User: The target is a CHAD domain-containing protein from Actinomycetes.

Target sequence: KLVGRADRRLARKVAAAAALPVGAERDVLLHSARKQAKRLRYAAEIVTPLYGGQAAALAGQAEQAQELLGLHQDATVAQGLLRDWGITAQAEGHPTAFTLGVLLGLEECRARMAERDFFAVWPDISARRYRRWLS

Starting minibinder: SLEPYRKEAEKVAAVLRPILRRYGFDMQRARPVELDGGRIIALEVEALSRSGDISIVIFIRLAELA

Modelled complex:
Amino acid sequence: KLVGRADRRLARKVAAAAALPVGAERDVLLHSARKQAKRLRYAAEIVTPLYGGQAAALAGQAEQAQELLGLHQDATVAQGLLRDWGITAQAEGHPTAFTLGVLLGLEECRARMAERDFFAVWPDISARRYRRWLS
Amino acid sequence: SLEPYRKEAEKVAAVLRPILRRYGFDMQRARPVELDGGRIIALEVEALSRSGDISIVIFIRLAELA
């Protein structure tokens, strides 16, 4: 019951994020989805002594989701800091604003790649074969 | 004196170090410095590419003084 609820919450959050264009609002939903993936992972781990490999497999899929969404979150946090630092440096006319801007662009690319990678593997992570034992 | 800014400088350096390392730069030095005749306190970061061929310097503002 705990695992099934956590699974449905994760799926709802991912669906909500998928319905939005790339942007800050979608980033917020993806950060929330990471929290739900963590909860699903721990819930499945708790019941692994009872359900064995089926629960362990679901926990592994949730861990993969958590890891990919974590990369996205790390990159979006770095973007915010680099943007603020770069804007300040540019306003002061300091030539290192260019370097900060390059780092910002690289972190933005990393965030989009992590997001793309997550959605590419999500159909497998959410596959029914990992969830049959929940019914 | 620049001592009051050392802890903030260390926090900023700790954030920047893994970002630089991801793209092939090892932070060699990070210290507070005065810029613009003392009006601006900044973290000066010097980093070197792993090949040793490229050195970069970055300034990140910590404070603006009157």

Expert: Nothing here has been assayed, so every structure and every effect on binding is a computed prediction.

User: The first step is R61F in the binder. What happens?

Expert: It is predicted to impair binding severely. R61, on the binder's third strand, rests against the target's T88 and forms a salt bridge with its E92. The variant cannot be placed reliably, so its contacts are unknown. In this design, leaving E92 without that positive partner may be the cost.

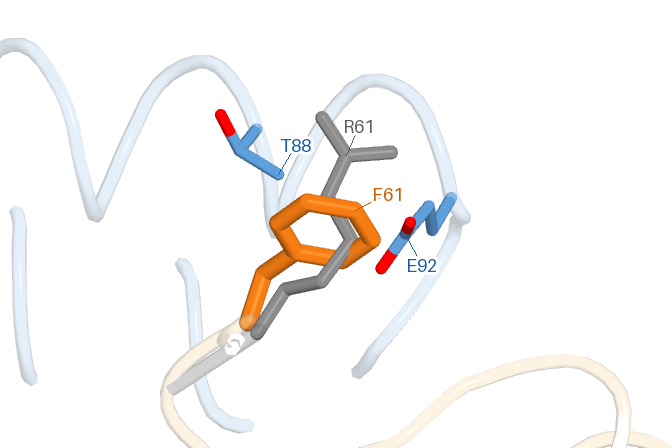
R61F overlaid on the earlier design's pose near T88 and E92, with the old side chain gray, the new one orange and target residues blue. Dashes in these pictures mark polar contacts in a single prediction; the text goes by what most predictions agree on, which may be fewer bonds.

User: What about R22Q, in the first helix?

Expert: This edit is predicted to impair binding. R22 pairs with the target's E107 and lies against its R110, despite their like charges. Glutamine keeps the R110 contact but loses the salt bridge, which suggests that the attraction to E107 outweighs the repulsion.

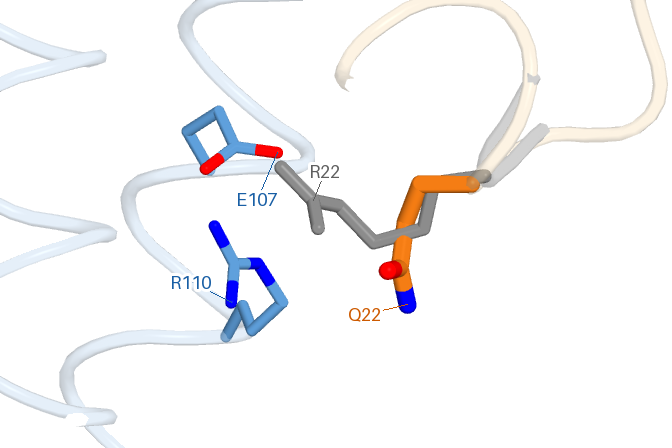
R22Q beside the target's E107 and R110.

User: And I58S?

Expert: The prediction is that it impairs binding badly. I58, on the third strand, nestles against the target's T99 and L100. With serine, no dependable pose emerges. A small polar side chain is probably a poor cover for that largely nonpolar patch.

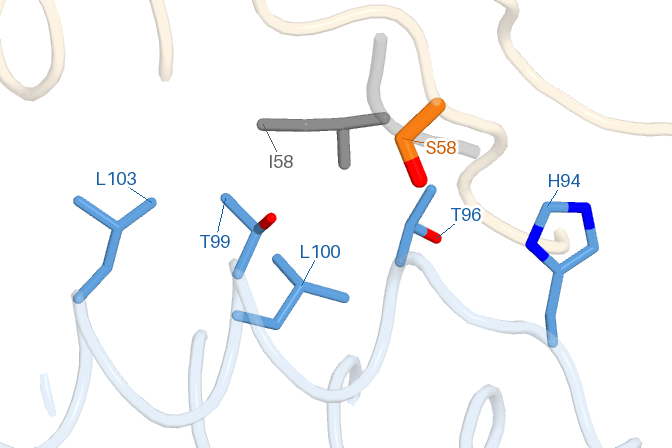
I58S superimposed on the earlier pose, near the target's T96, T99 and L100.

User: How does Y23V fare?

Expert: Valine is predicted to impair binding. Y23, in the first helix, lies across the target's L103, L106 and E107, hydrogen bonding to E107 and the L106 backbone. The variant's placement is uncertain, but valine has neither the ring's reach nor its hydroxyl, and either could matter.

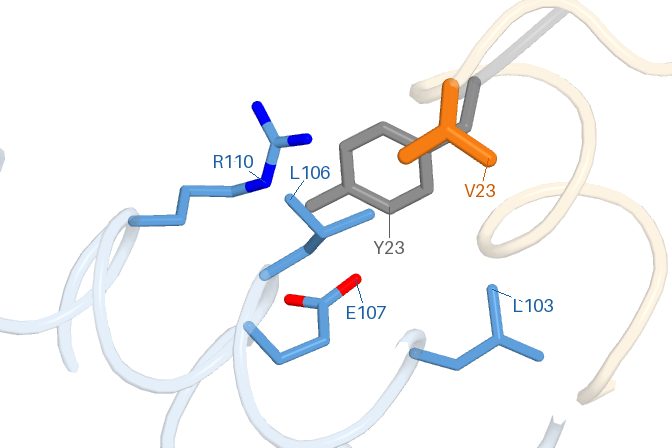
Y23V with the target's L103, L106, E107 and R110.

User: What does R61I do?

Expert: It is expected to impair binding sharply. As with phenylalanine, the model finds no convincing arrangement. Isoleucine cannot reproduce the salt bridge to the target's E92, and apparently nothing here compensates.

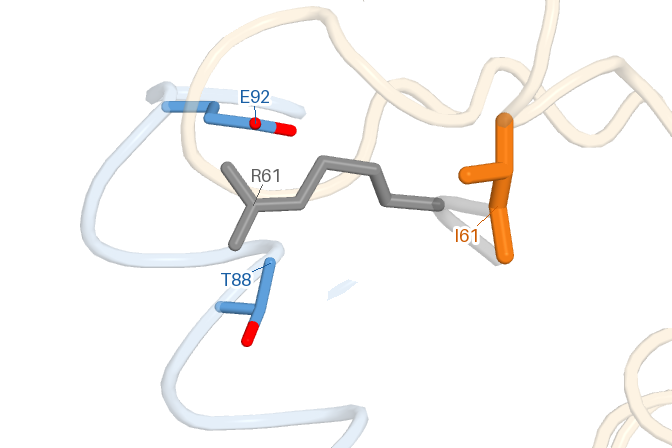
R61I laid onto the earlier pose beside the target's T88 and E92.

User: Next is P18R.

Expert: This is predicted to improve binding, and it becomes the current lead. P18, in the first helix, has no consistent contact with the target, whereas arginine reaches the target's D74 and forms a salt bridge. The binder's I40 loses touch with the target's E92. The new charge pair may explain the gain, though removing a proline could also suit the helix.

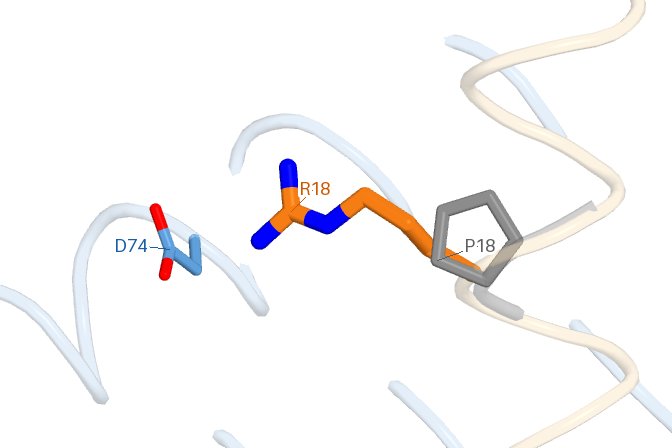
P18R and the target's D74.

User: With R18 in place, what does R61F do?

Expert: It is again predicted to impair binding severely. The arginine's contacts with the target's T88 and E92 are given up, and no trustworthy pose results. R18 does not rescue the edit.

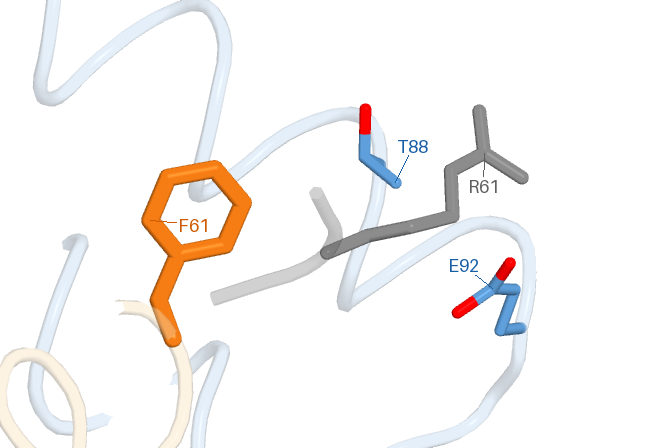
R61F overlaid on the earlier pose, with the target's T88 and E92.

User: What about L16I, R22H and Y23A together?

Expert: The combination is predicted to impair binding. All lie in the first helix. I16 meets the target's W85 more fully than leucine does. H22 stays against the target's R110 but trades the E107 salt bridge for a hydrogen bond. A23 only grazes the target's L103 and L106, losing the tyrosine's hydrogen bonds, and the binder's I60 comes off the target's L100. The losses at 22 and 23 plausibly dominate, but the edits cannot be separated.

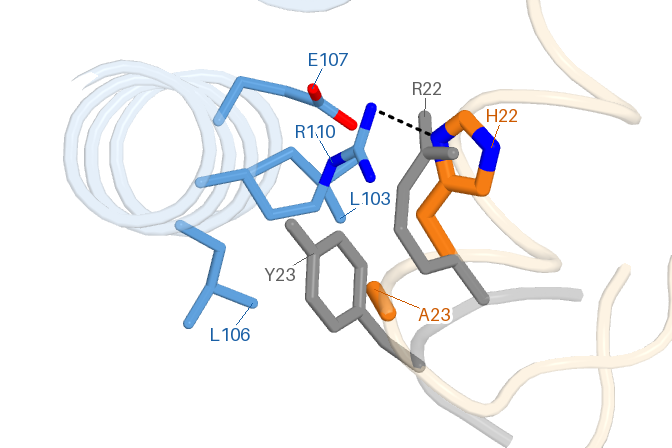
Y23A and R22H near the target's L103, L106, E107 and R110.

User: And V15P with F59A?

Expert: Together they are predicted to improve binding, and both join the current lead. In the first helix, V15 touches the target's L81 and W85, while proline keeps only L81. On the third strand, A59 retains the phenylalanine's contact with the target's H94 and its backbone hydrogen bond to T96, which needs no particular side chain. The binder's I40 returns to the target's E92. These contacts do not readily explain the gain, and neither edit can claim it alone.

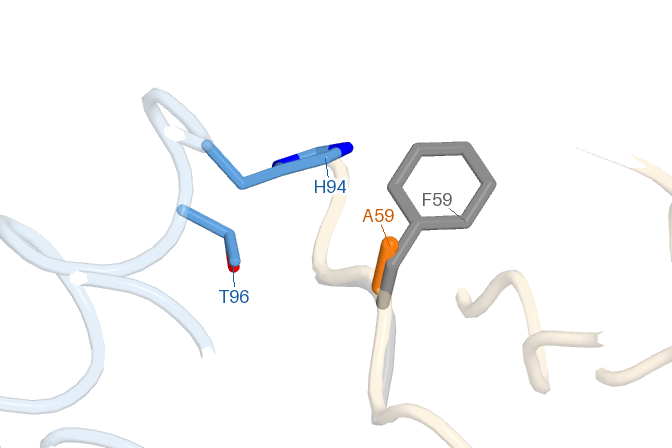
F59A next to the target's H94 and T96.

User: How does R61F do on this background?

Expert: Once more, it is predicted to impair binding heavily. R61 still leans on the target's T88 and pairs with E92, and the phenylalanine variant has no well-defined position on the target.

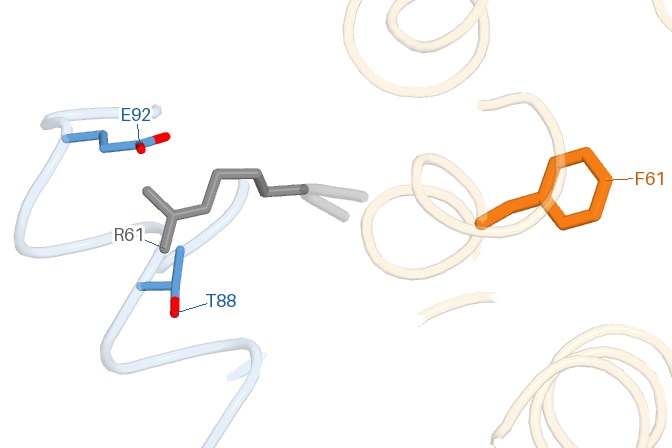
R61F superimposed on the earlier pose by the target's T88 and E92.

User: The next step combines I19Y, R22H and Y23L.

Expert: That set is predicted to impair binding greatly. In the current lead, I19 fits against the target's A78 and L82, R22 pairs with its E107, and Y23 hydrogen bonds to E107 while covering L103 and L106. The variant's pose is unreliable. Crowding at 19 or weaker polar pairing at 22 and 23 could each contribute.

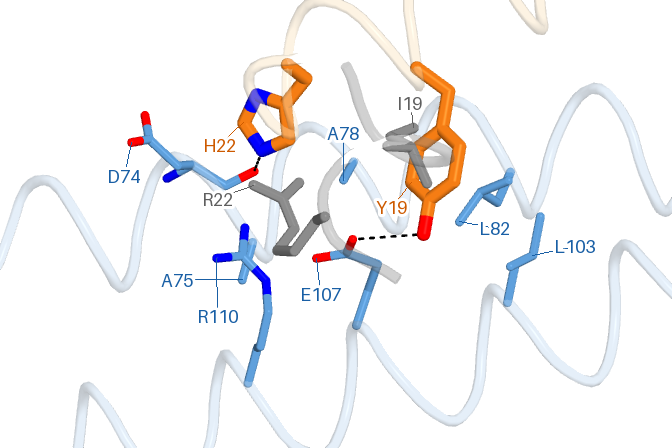
I19Y and R22H among the target's A78, L82, E107 and R110.

User: What about Y23D alone?

Expert: Aspartate is predicted to impair binding by a wide margin. It still touches the target's L103 and L106 and gains a salt bridge with R110, but a like charge replaces the hydrogen bond to E107. The binder's I19, L20 and R22 also gain contacts, with the target's E107, L103 and R110 respectively. More contacts need not help: a carboxylate beside leucines and a glutamate probably costs more than they return.

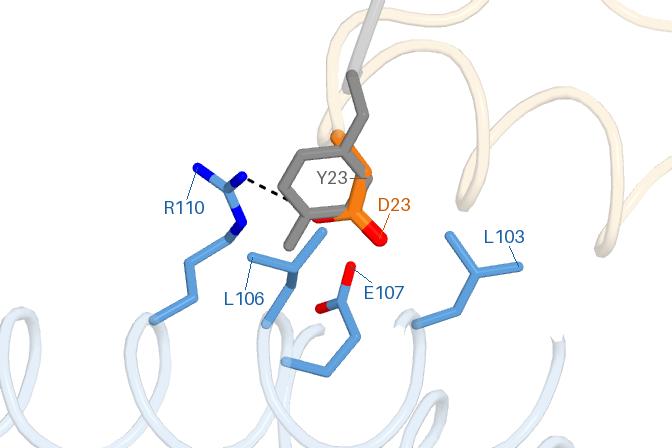
Y23D facing the target's L103, L106, E107 and R110.

User: And L35A with I58R?

Expert: This pair is predicted to impair binding severely, and it yields no credible pose. L35, on the first strand, only brushes the target's H94, while I58 sits against its T99 and L100. Putting a charge on that patch is the likelier culprit, in keeping with I58S, though L35A may contribute.

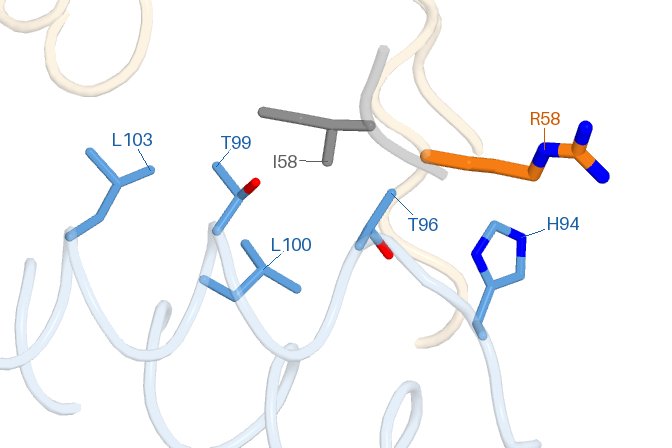
I58R near the target's T96, T99, L100 and L103.

User: What happens with V57T, A59Y and R61F together?

Expert: They are predicted to improve binding, and all three enter the current lead. Along the third strand, T57 just skims the target's T96, as valine does. Y59 keeps the H94 contact and the backbone hydrogen bond, and also settles against T96. F61 spreads over the target's T88, A89, E92 and H94, while the binder's R39, on the second strand, takes over the salt bridge to E92.

R61F alone fares badly on the same background, so its effect depends on V57T, A59Y or both. Perhaps Y59 helps seat the F61 ring while R39 satisfies the charge.

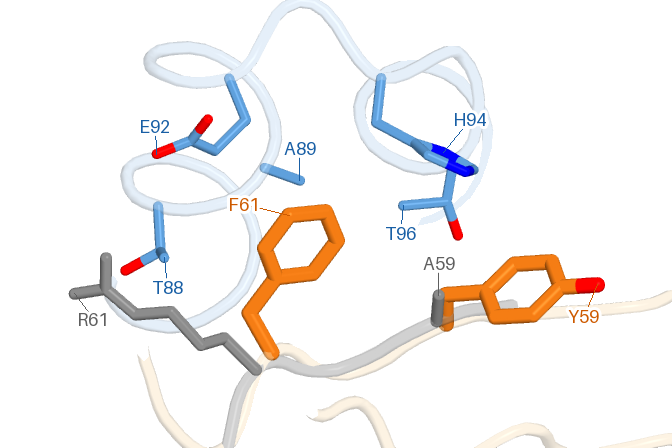
R61F and A59Y with the target's T88, A89, E92, H94 and T96.

User: How about R22W, Y23M and Y59S?

Expert: These are predicted to impair binding substantially. W22 touches the target's D74, E107 and R110 but forms no salt bridge. M23 covers the same target residues as tyrosine without the hydrogen bond to E107. S59 keeps its hold on the target's T96 but loses H94. Losing the polar links to E107 may matter most, although no edit is isolated.

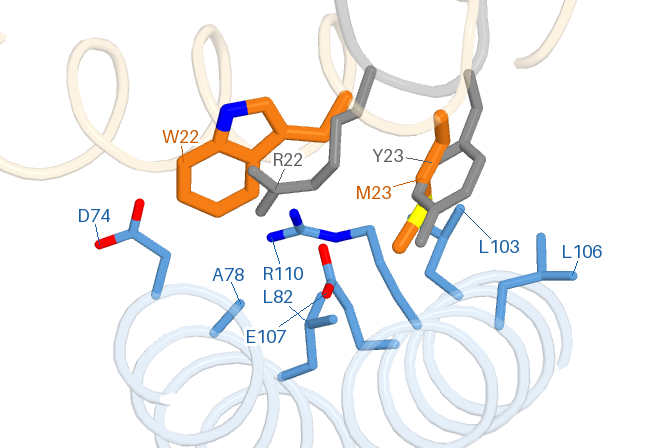
Y23M and R22W near the target's D74, L103, L106, E107 and R110.

User: What does F61A do?

Expert: Alanine is predicted to impair binding drastically. It hardly reaches the target's T88 and E92, and loses A89 and H94. The binder's R39 loses its salt bridge and Y59 its side-on contact with the target's T96, though I19 gains the target's L103. This single edit suggests that the ring both fills the site and steadies neighbouring contacts.

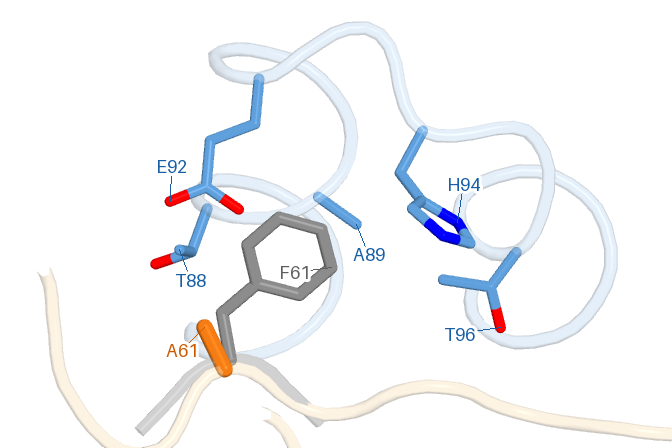
F61A beside the target's T88, A89, E92 and H94.

User: And I58L with F61D?

Expert: The model expects them to impair binding strongly. L58 keeps the target's T99 but shifts from L100 to T96. Of the ring's contacts, D61 keeps only the target's T88, and it brings a negative charge near E92. R39 and Y59 suffer the same losses as with F61A. The binder's I19 gains the target's L103, and its E64 moves away from E92, evidently to little avail. Losing the ring could suffice, so leucine's own effect is unclear.

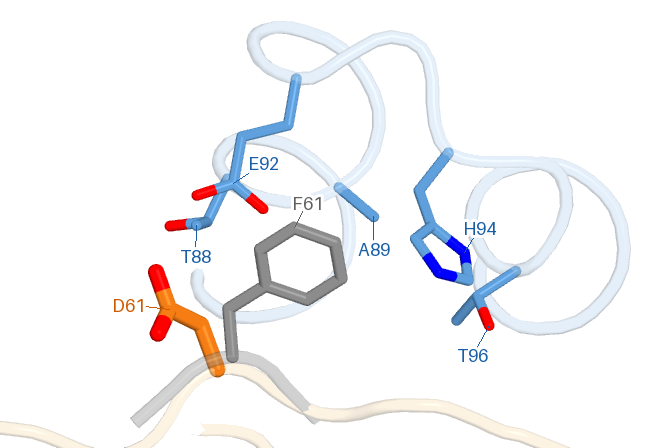
F61D near the target's T88, A89, E92 and H94.

User: What about Y23R with F61L?

Expert: These edits are predicted to impair binding severely, so the current lead stands. R23 forms a salt bridge with the target's E107, touches L106 and hydrogen bonds to its backbone, but loses L103 and sits near the positive R110. L61 reaches only the target's T88. Both sites lose an aromatic ring, and either loss could be responsible.

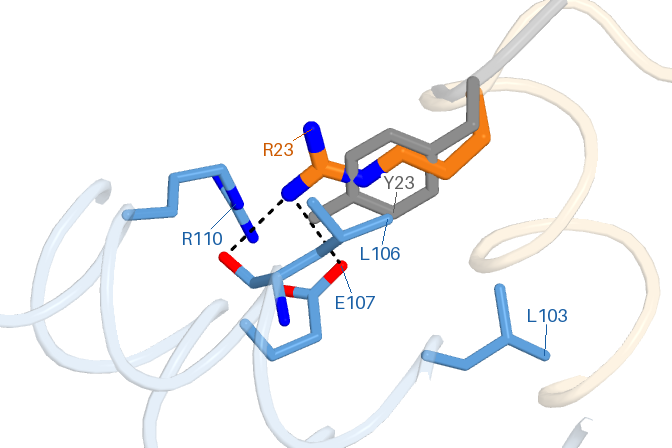
Y23R with the target's L103, L106, E107 and R110.

User: Which design comes out best, and what does this target want?

Expert: The best carries V15P, P18R, V57T, F59Y and R61F. It has a confidently modelled interface and is predicted to bind far better than the start.

Its sequence: SLEPYRKEAEKVAAPLRRILRRYGFDMQRARPVELDGGRIIALEVEALSRSGDISITIYIFLAELA

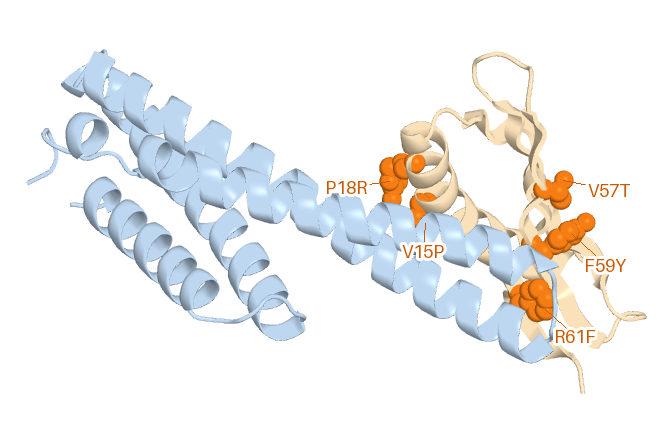
The final complex, with the target pale blue, the binder pale orange and side chains that differ from the start as orange spheres.

The predictions favor nonpolar cover for the target's helical surface: the binder's V12, L16 and I60 on W85, P15 on L81, I19 on A78 and L82, and I58 and I60 on L100. Of these, only position 58 is probed by a lone edit at a firm contact and loses badly as serine, pointing to a hydrophobic side chain there.

Around the target's E107, they favor a positive residue at binder position 22 and tyrosine at 23, whose ring covers leucines while its hydroxyl makes a hydrogen bond. Arginine is also favored over proline at 18, although its salt bridge to the target's D74 is not evident in the final model.

Near the target's E92, they favor a positive partner: either the binder's R61, or its R39 when F61 is accompanied by T57 and Y59. The latter arrangement is preferred, with position 59 keeping its backbone hydrogen bond to the target's T96.

The predictions argue against small polar or charged residues at 58, neutralizing 22, shortening 23 or making it acidic, replacing R61 with a hydrophobic residue in isolation, and shrinking F61 once it is seated.